# Mutations in a minibinder against TrmB

The target was the sugar-specific transcriptional regulator TrmB from Halobacteria.

Target sequence: MLAGTPTVVEIVDTLLDLPARRESDESELAELAGVSRRSAQSHTETLVRAGVLTEVPGTTPQRYRVDEDSEVVEHLWELDAAVARSGPTRD

Starting binder sequence: PSSRRSLTAIVAAALLAPVAPPEFLEPIAEEIRASRAVTRALKRFLRSFRRYVREHAEDDEESEEVERIIEEIEELLD

Every structure and binding effect described here was predicted by computation, and none was measured.

## Design 1: Val38 to Ala

Changing Val38 to Ala seemed to do nothing to predicted binding. In the binder's third helix, valine had rested against the target's Ala82 and Val83, whereas alanine reached only Ala82. A hydrogen bond from binder Ser35 to target Ser86 also disappeared, so neither lost contact appeared essential. The starting design remained the current lead.

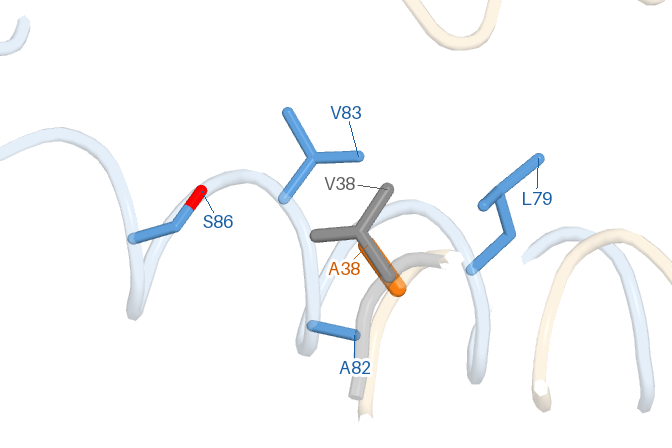
Val38 to Ala beside target Leu79, Ala82, Val83 and Ser86, with the old side chain gray, the new one orange and the target's residues blue. The close-ups each come from a single predicted structure, whose polar contacts are dashed; the text counts only contacts that most of the models share.

## Design 2: Ala37 to Gly and Arg51 to Gln

Together, Ala37 to Gly and Arg51 to Gln amounted to a neutral edit for predicted binding. Both sat in the third helix. Position 37 only grazed target Ala82, before and after, while glutamine gave up the salt bridge from Arg51 to target Glu71. Binder Ser35 again lost its hydrogen bond to target Ser86. The salt bridge looked dispensable, although the mutations could have offset each other. Neither was kept.

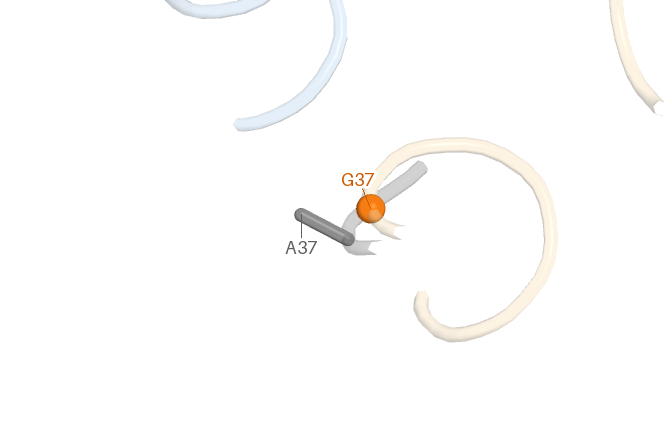
Ala37 to Gly, with no target residue near enough to be drawn.

## Design 3: Thr8 to Asn and Phe45 to Ser

The variant with Thr8 to Asn and Phe45 to Ser behaved in the model as a severely compromised binder. Thr8, in the first helix, had touched the target's Leu16, Leu79 and Asp80 and hydrogen-bonded to Asp80. Phe45, in the third, had lain against the target's Val72, His75 and Leu76. The variant could not be placed reliably on the target. Both mutations reduced nonpolar surface, but this design could not divide the blame between them, and it was discarded.

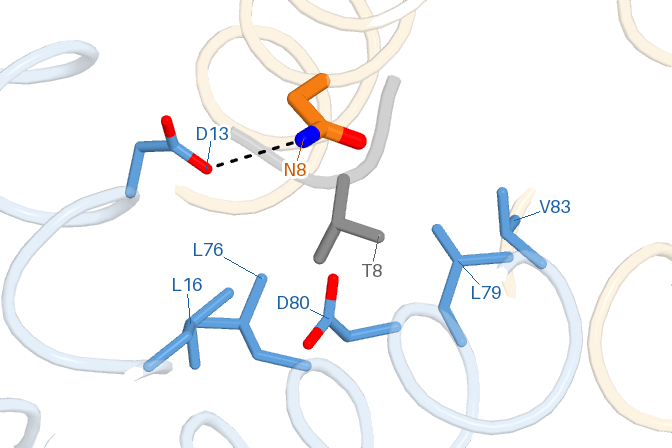
Thr8 to Asn with target Asp13, Leu16, Leu76, Leu79, Asp80 and Val83.

## Design 4: Arg44 to Thr

The Arg44 to Thr variant was expected to bind on par with the current lead. From the third helix, arginine had leaned on target His75 and formed a salt bridge with target Glu78. Threonine retained only the His75 contact. Salt bridges exposed to water often contribute little, which may have applied here. Arg44 stayed.

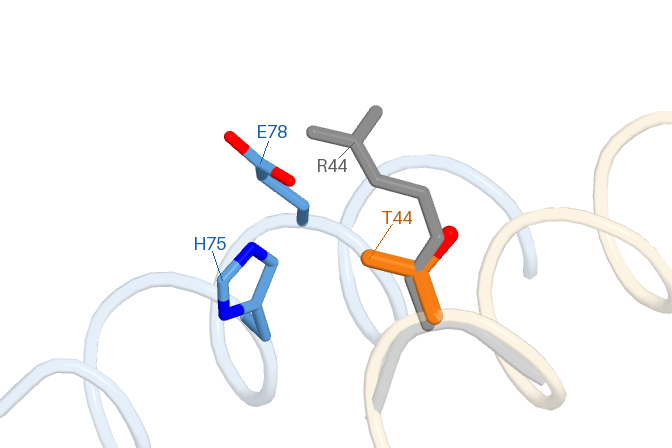
Arg44 to Thr with target His75 and Glu78.

## Design 5: Tyr52 to Phe

When Tyr52 to Phe was introduced into the current lead, modelled binding was essentially unchanged. Removing the hydroxyl from this third-helix residue ended its hydrogen bonds to the backbone of target Arg49 and Gly51. The ring still lay against the target's Arg49, Ala50, Gly51 and Val72. The hydrogen bonds may have done little more than replace those that water would otherwise make. The mutation was not adopted.

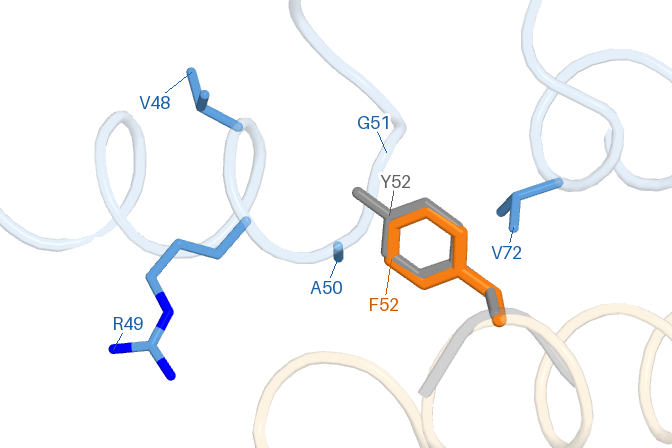
Tyr52 to Phe with target Val48, Arg49, Ala50, Gly51 and Val72.

## Design 6: Leu16 to Gln

The Leu16 to Gln change seemed to hurt predicted binding. Leucine, in the binder's first helix, had nestled against target Leu47 and Ala50, and glutamine held on to Leu47 alone. A polar amide was probably a poor substitute on this hydrophobic patch, since it had to shed water without gaining a hydrogen bond to the target. Leucine was retained.

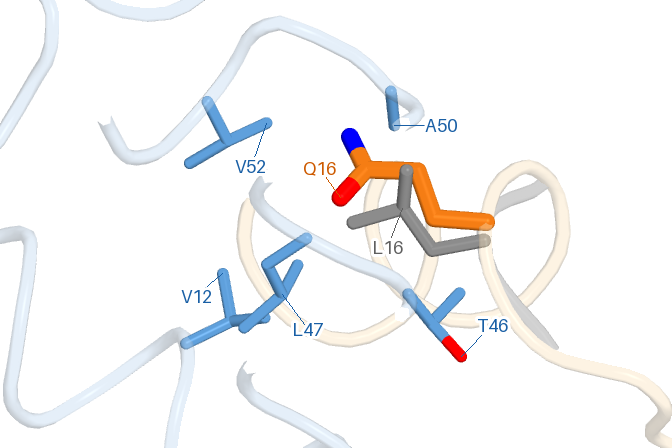
Leu16 to Gln with target Val12, Thr46, Leu47, Ala50 and Val52.

## Design 7: Phe45 to Ser

Phe45 to Ser alone was a major downgrade to predicted binding. With a small polar side chain replacing the ring that had covered target Val72, His75 and Leu76, no dependable binding arrangement emerged. Phe45 therefore appeared to be a hydrophobic anchor, and it stayed. This mutation was enough to account for Design 3, leaving the effect of Thr8 to Asn unknown.

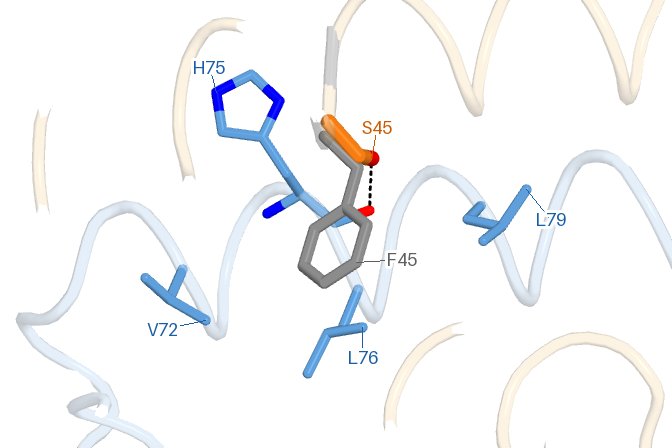
Phe45 to Ser with target Val72, His75, Leu76 and Leu79.

## Design 8: Ser48 to Ala

The Ser48 to Ala variant behaved as an improved binder in the prediction. Serine, in the third helix, had both touched and hydrogen-bonded to target His75, and alanine kept the touch without the bond. Alanine favors helices more than serine does and is easier to bury, which may have outweighed the lost hydrogen bond. This design became the current lead.

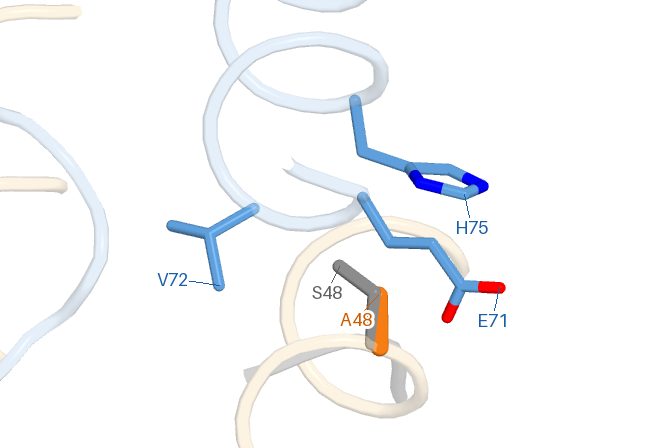
Ser48 to Ala with target Glu71, Val72 and His75.

## Design 9: Phe45 to Glu

The Phe45 to Glu variant was predicted to bind far more weakly than the current lead. As with serine, the model found no convincing complex. Glutamate was longer, but it brought a negative charge to the largely nonpolar site formed by target Val72, His75 and Leu76. Both replacements suggested a need for hydrophobic bulk, and Phe45 was kept.

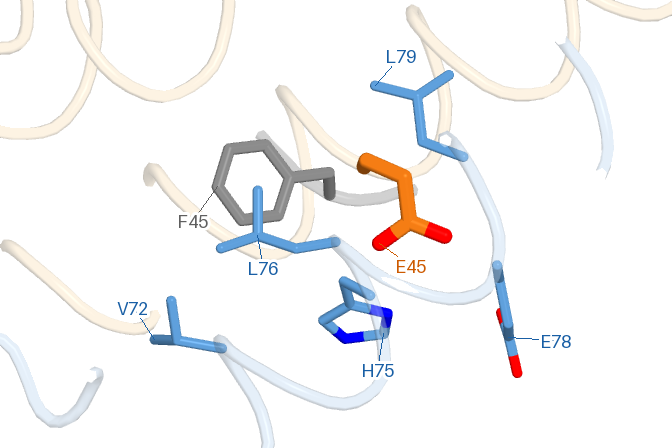
Phe45 to Glu with target Val72, His75, Leu76, Glu78 and Leu79.

## Design 10: Ile28 to Gly

When Ile28 to Gly was introduced, modelled binding was greatly weakened. Ile28, in the second helix, had made no lasting contact with the target, yet the variant's position on the target became uncertain. Glycine destabilizes helices and removes all side-chain packing, so the damage may have been to the binder's own fold. The mutation was dropped.

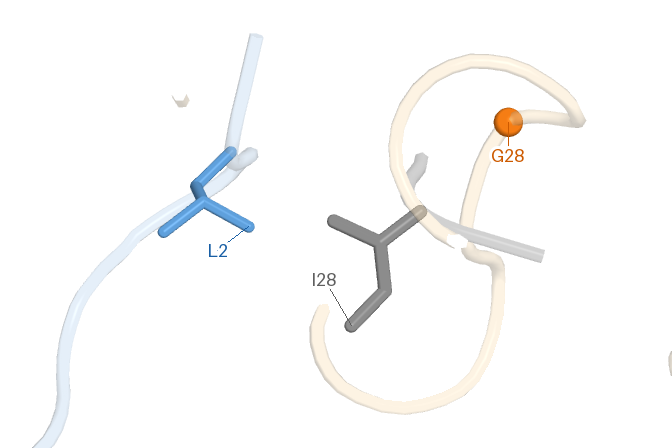
Ile28 to Gly near target Leu2, with the variant laid onto the earlier design's pose.

## Design 11: Glu58 to Asp

Changing Glu58 to Asp seemed to make no difference to predicted binding. This binder loop residue had just brushed target Arg49, and the shorter aspartate made no persistent contact. Elsewhere, binder Ala9 gained contact with target Val9, while binder Arg5 lost a salt bridge that it made with target Glu10 in the current lead. Position 58 looked peripheral, and glutamate stayed.

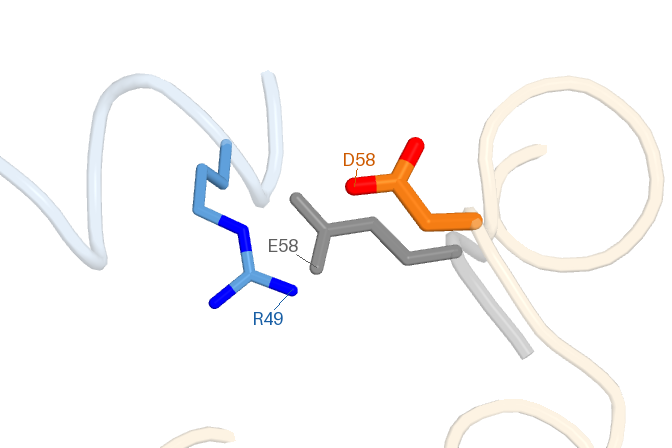
Glu58 to Asp with target Arg49.

## Design 12: Pro27 to Ile

Pro27 to Ile counted as an upgrade to predicted binding. Neither residue, in the second helix, engaged the target consistently. Binder Arg5 lost its salt bridge to target Glu10 and binder Phe45 lost contact with target Val72, so the contacts did not explain the gain. Replacing proline, which lacks a backbone amide hydrogen, may have steadied the helix. This design became the current lead, carrying Ala48 and Ile27.

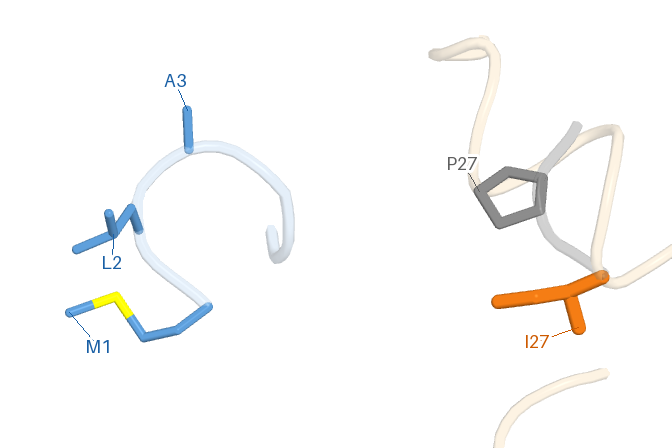
Pro27 to Ile with target Met1, Leu2 and Ala3.

## Design 13: Ala37 to Met

The Ala37 to Met variant behaved in the model as a binder equivalent to the current lead. Where alanine had skimmed target Ala82, methionine settled against both Ala82 and Arg85, and the salt bridge from binder Arg5 to target Glu10 returned. The added contact was perhaps too exposed to matter, consistent with the earlier tolerance of glycine here. Alanine remained.

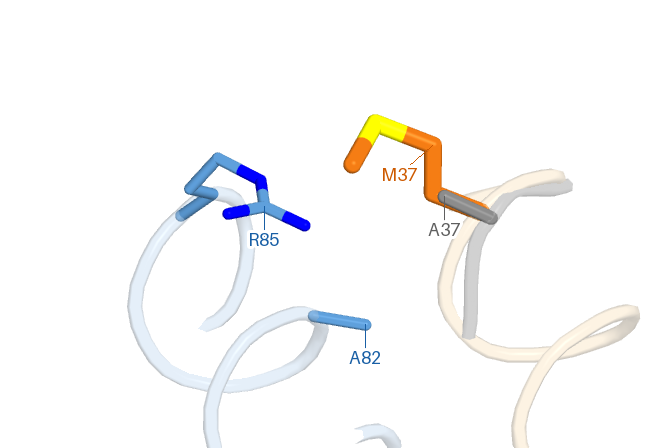
Ala37 to Met with target Ala82 and Arg85.

## Design 14: Val38 to Leu

The Val38 to Leu variant was expected to bind more weakly than the current lead. Leucine met the same target residues as valine, Ala82 and Val83, so the contacts gave no direct explanation. Since alanine had been tolerated, the site may have had room for a small side chain but not a larger one. Valine was kept.

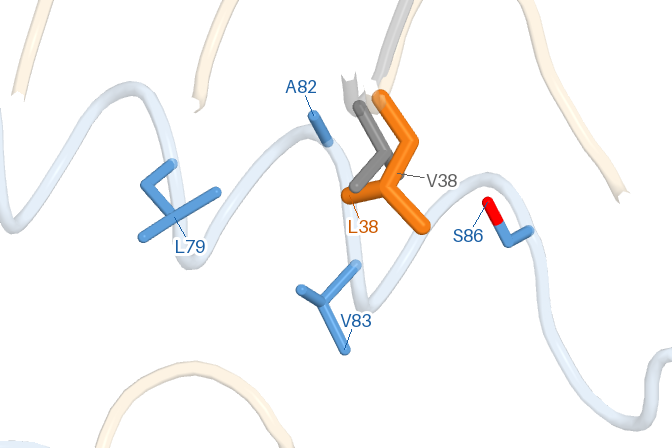
Val38 to Leu with target Leu79, Ala82, Val83 and Ser86.

## Design 15: Glu31 to Leu

With Glu31 to Leu introduced into the current lead, predicted binding was weakened. Glutamate, in the second helix, had lightly touched target Ser86. Leucine found no stable partner on the target, although binder Val11 gained contact with target Leu79. These small shifts did not explain the loss; possibly the position was exposed to water and better suited to a charged residue. The mutation was set aside.

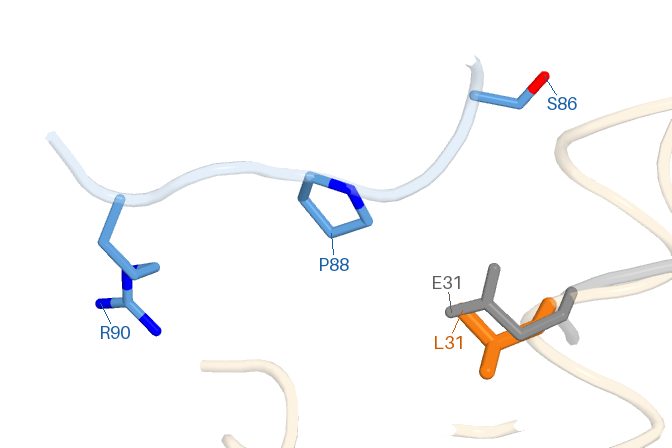
Glu31 to Leu with target Ser86, Pro88 and Arg90.

## Design 16: Arg5 to Tyr and Tyr52 to His

The combination of Arg5 to Tyr and Tyr52 to His seemed to help predicted binding. In the current lead, Arg5, in the binder's opening loop, had no sustained hold on the target. Tyrosine lay across the target's Val9, Glu10 and Asp13 and hydrogen-bonded to Glu10. At position 52, histidine kept the hydrogen bonds to the backbone of target Arg49 and Gly51 and added one to that of Ala50. Its smaller ring still packed with target Ala50 and Val72, but no longer with Arg49 or Gly51.

Binder Ala9 lost contact with target Val12, as did binder Phe24 with target Val9. The new aromatic surface at position 5 and the altered hydrogen bonding at position 52 were both plausible contributors, but neither was tested alone. Both mutations were carried into the current lead.

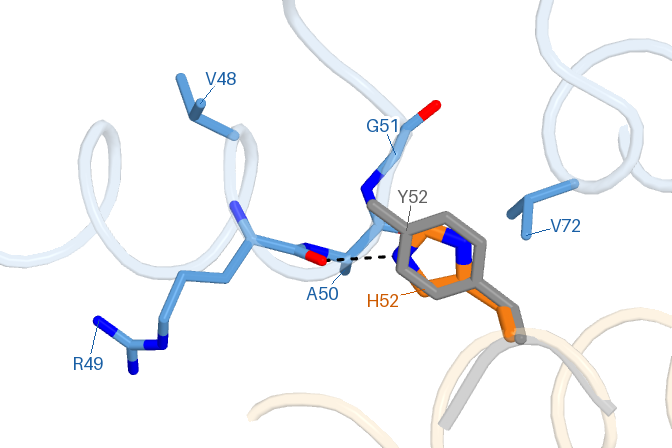
Tyr52 to His with target Val48, Arg49, Ala50, Gly51 and Val72.

## Design 17: Ile10 to Arg

Ile10 to Arg was a steep downgrade to predicted binding. Both side chains made only glancing contact with target Val9 from the first helix, so the interface contacts did not account for it. Isoleucine may have supported the binder's hydrophobic interior, where a long, charged arginine would fit badly. Ile10 stayed.

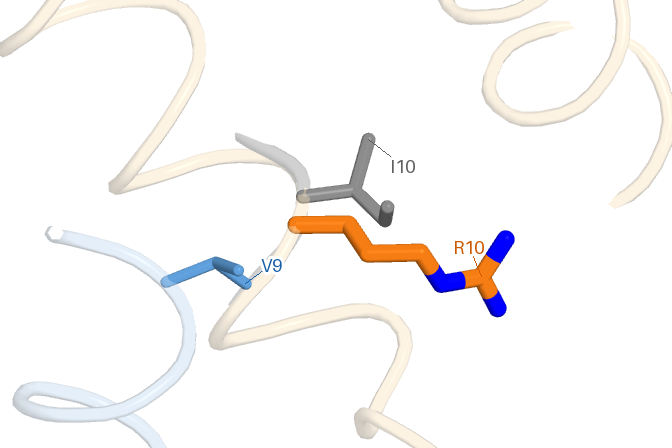
Ile10 to Arg with target Val9.

## Design 18: Leu7 to Ile and Arg51 to Met

The variant with Leu7 to Ile and Arg51 to Met matched the current lead in modelled binding. Isoleucine preserved the first helix's hydrophobic contact with target Val83. Methionine lost the salt bridge to target Glu71, and binder Ala48 also lost contact with that residue. As in Design 2, the salt bridge appeared expendable, though again a second mutation accompanied its removal. Neither was adopted.

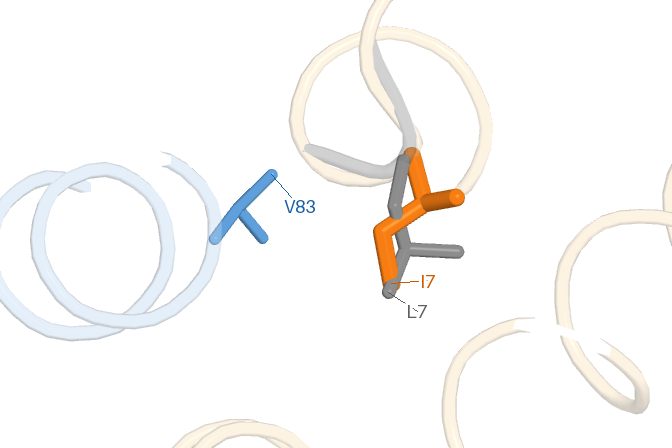
Leu7 to Ile with target Val83.

## The resulting binder

Design 16 was the best overall, combining Arg5 to Tyr, Pro27 to Ile, Ser48 to Ala and Tyr52 to His. It was predicted to bind far better than the starting design, with a confidently modelled interface.

Final binder sequence: PSSRYSLTAIVAAALLAPVAPPEFLEIIAEEIRASRAVTRALKRFLRAFRRHVREHAEDDEESEEVERIIEEIEELLD

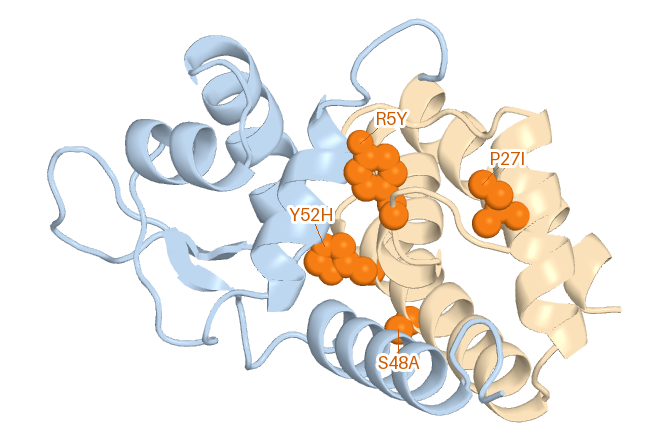
The whole final complex, with the target pale blue, the binder pale orange and the side chains that differ from the start as orange spheres.

## What the predictions favored for this target

The predictions favored a largely hydrophobic interface carried by the binder's first and third helices. Position 45 needed nonpolar bulk, with phenylalanine facing target His75, Leu76 and Leu79 in the final model. Position 16 preferred leucine to glutamine beside target Leu47. Small side chains suited tighter spots: alanine at 48 against target His75, and valine or alanine at 38 near target Ala82. Binder Thr8, Ala41 and Leu42 surrounded target Leu79, and binder Phe49 covered target Ala50 and Val72, although none was tested individually.

At the edges, the predictions favored Tyr5 and His52 as a pair, both rings able to pack and hydrogen-bond. Salt bridges to target Glu71 and Glu78 appeared optional, and extra bulk at binder position 37 brought no gain.

The changes to avoid were polar or charged residues at 45, glutamine at 16, and leucine at 38 or 31. Binder positions with little target contact also mattered, probably through the fold: the predictions favored isoleucine over arginine at 10, over proline at 27 and over glycine at 28.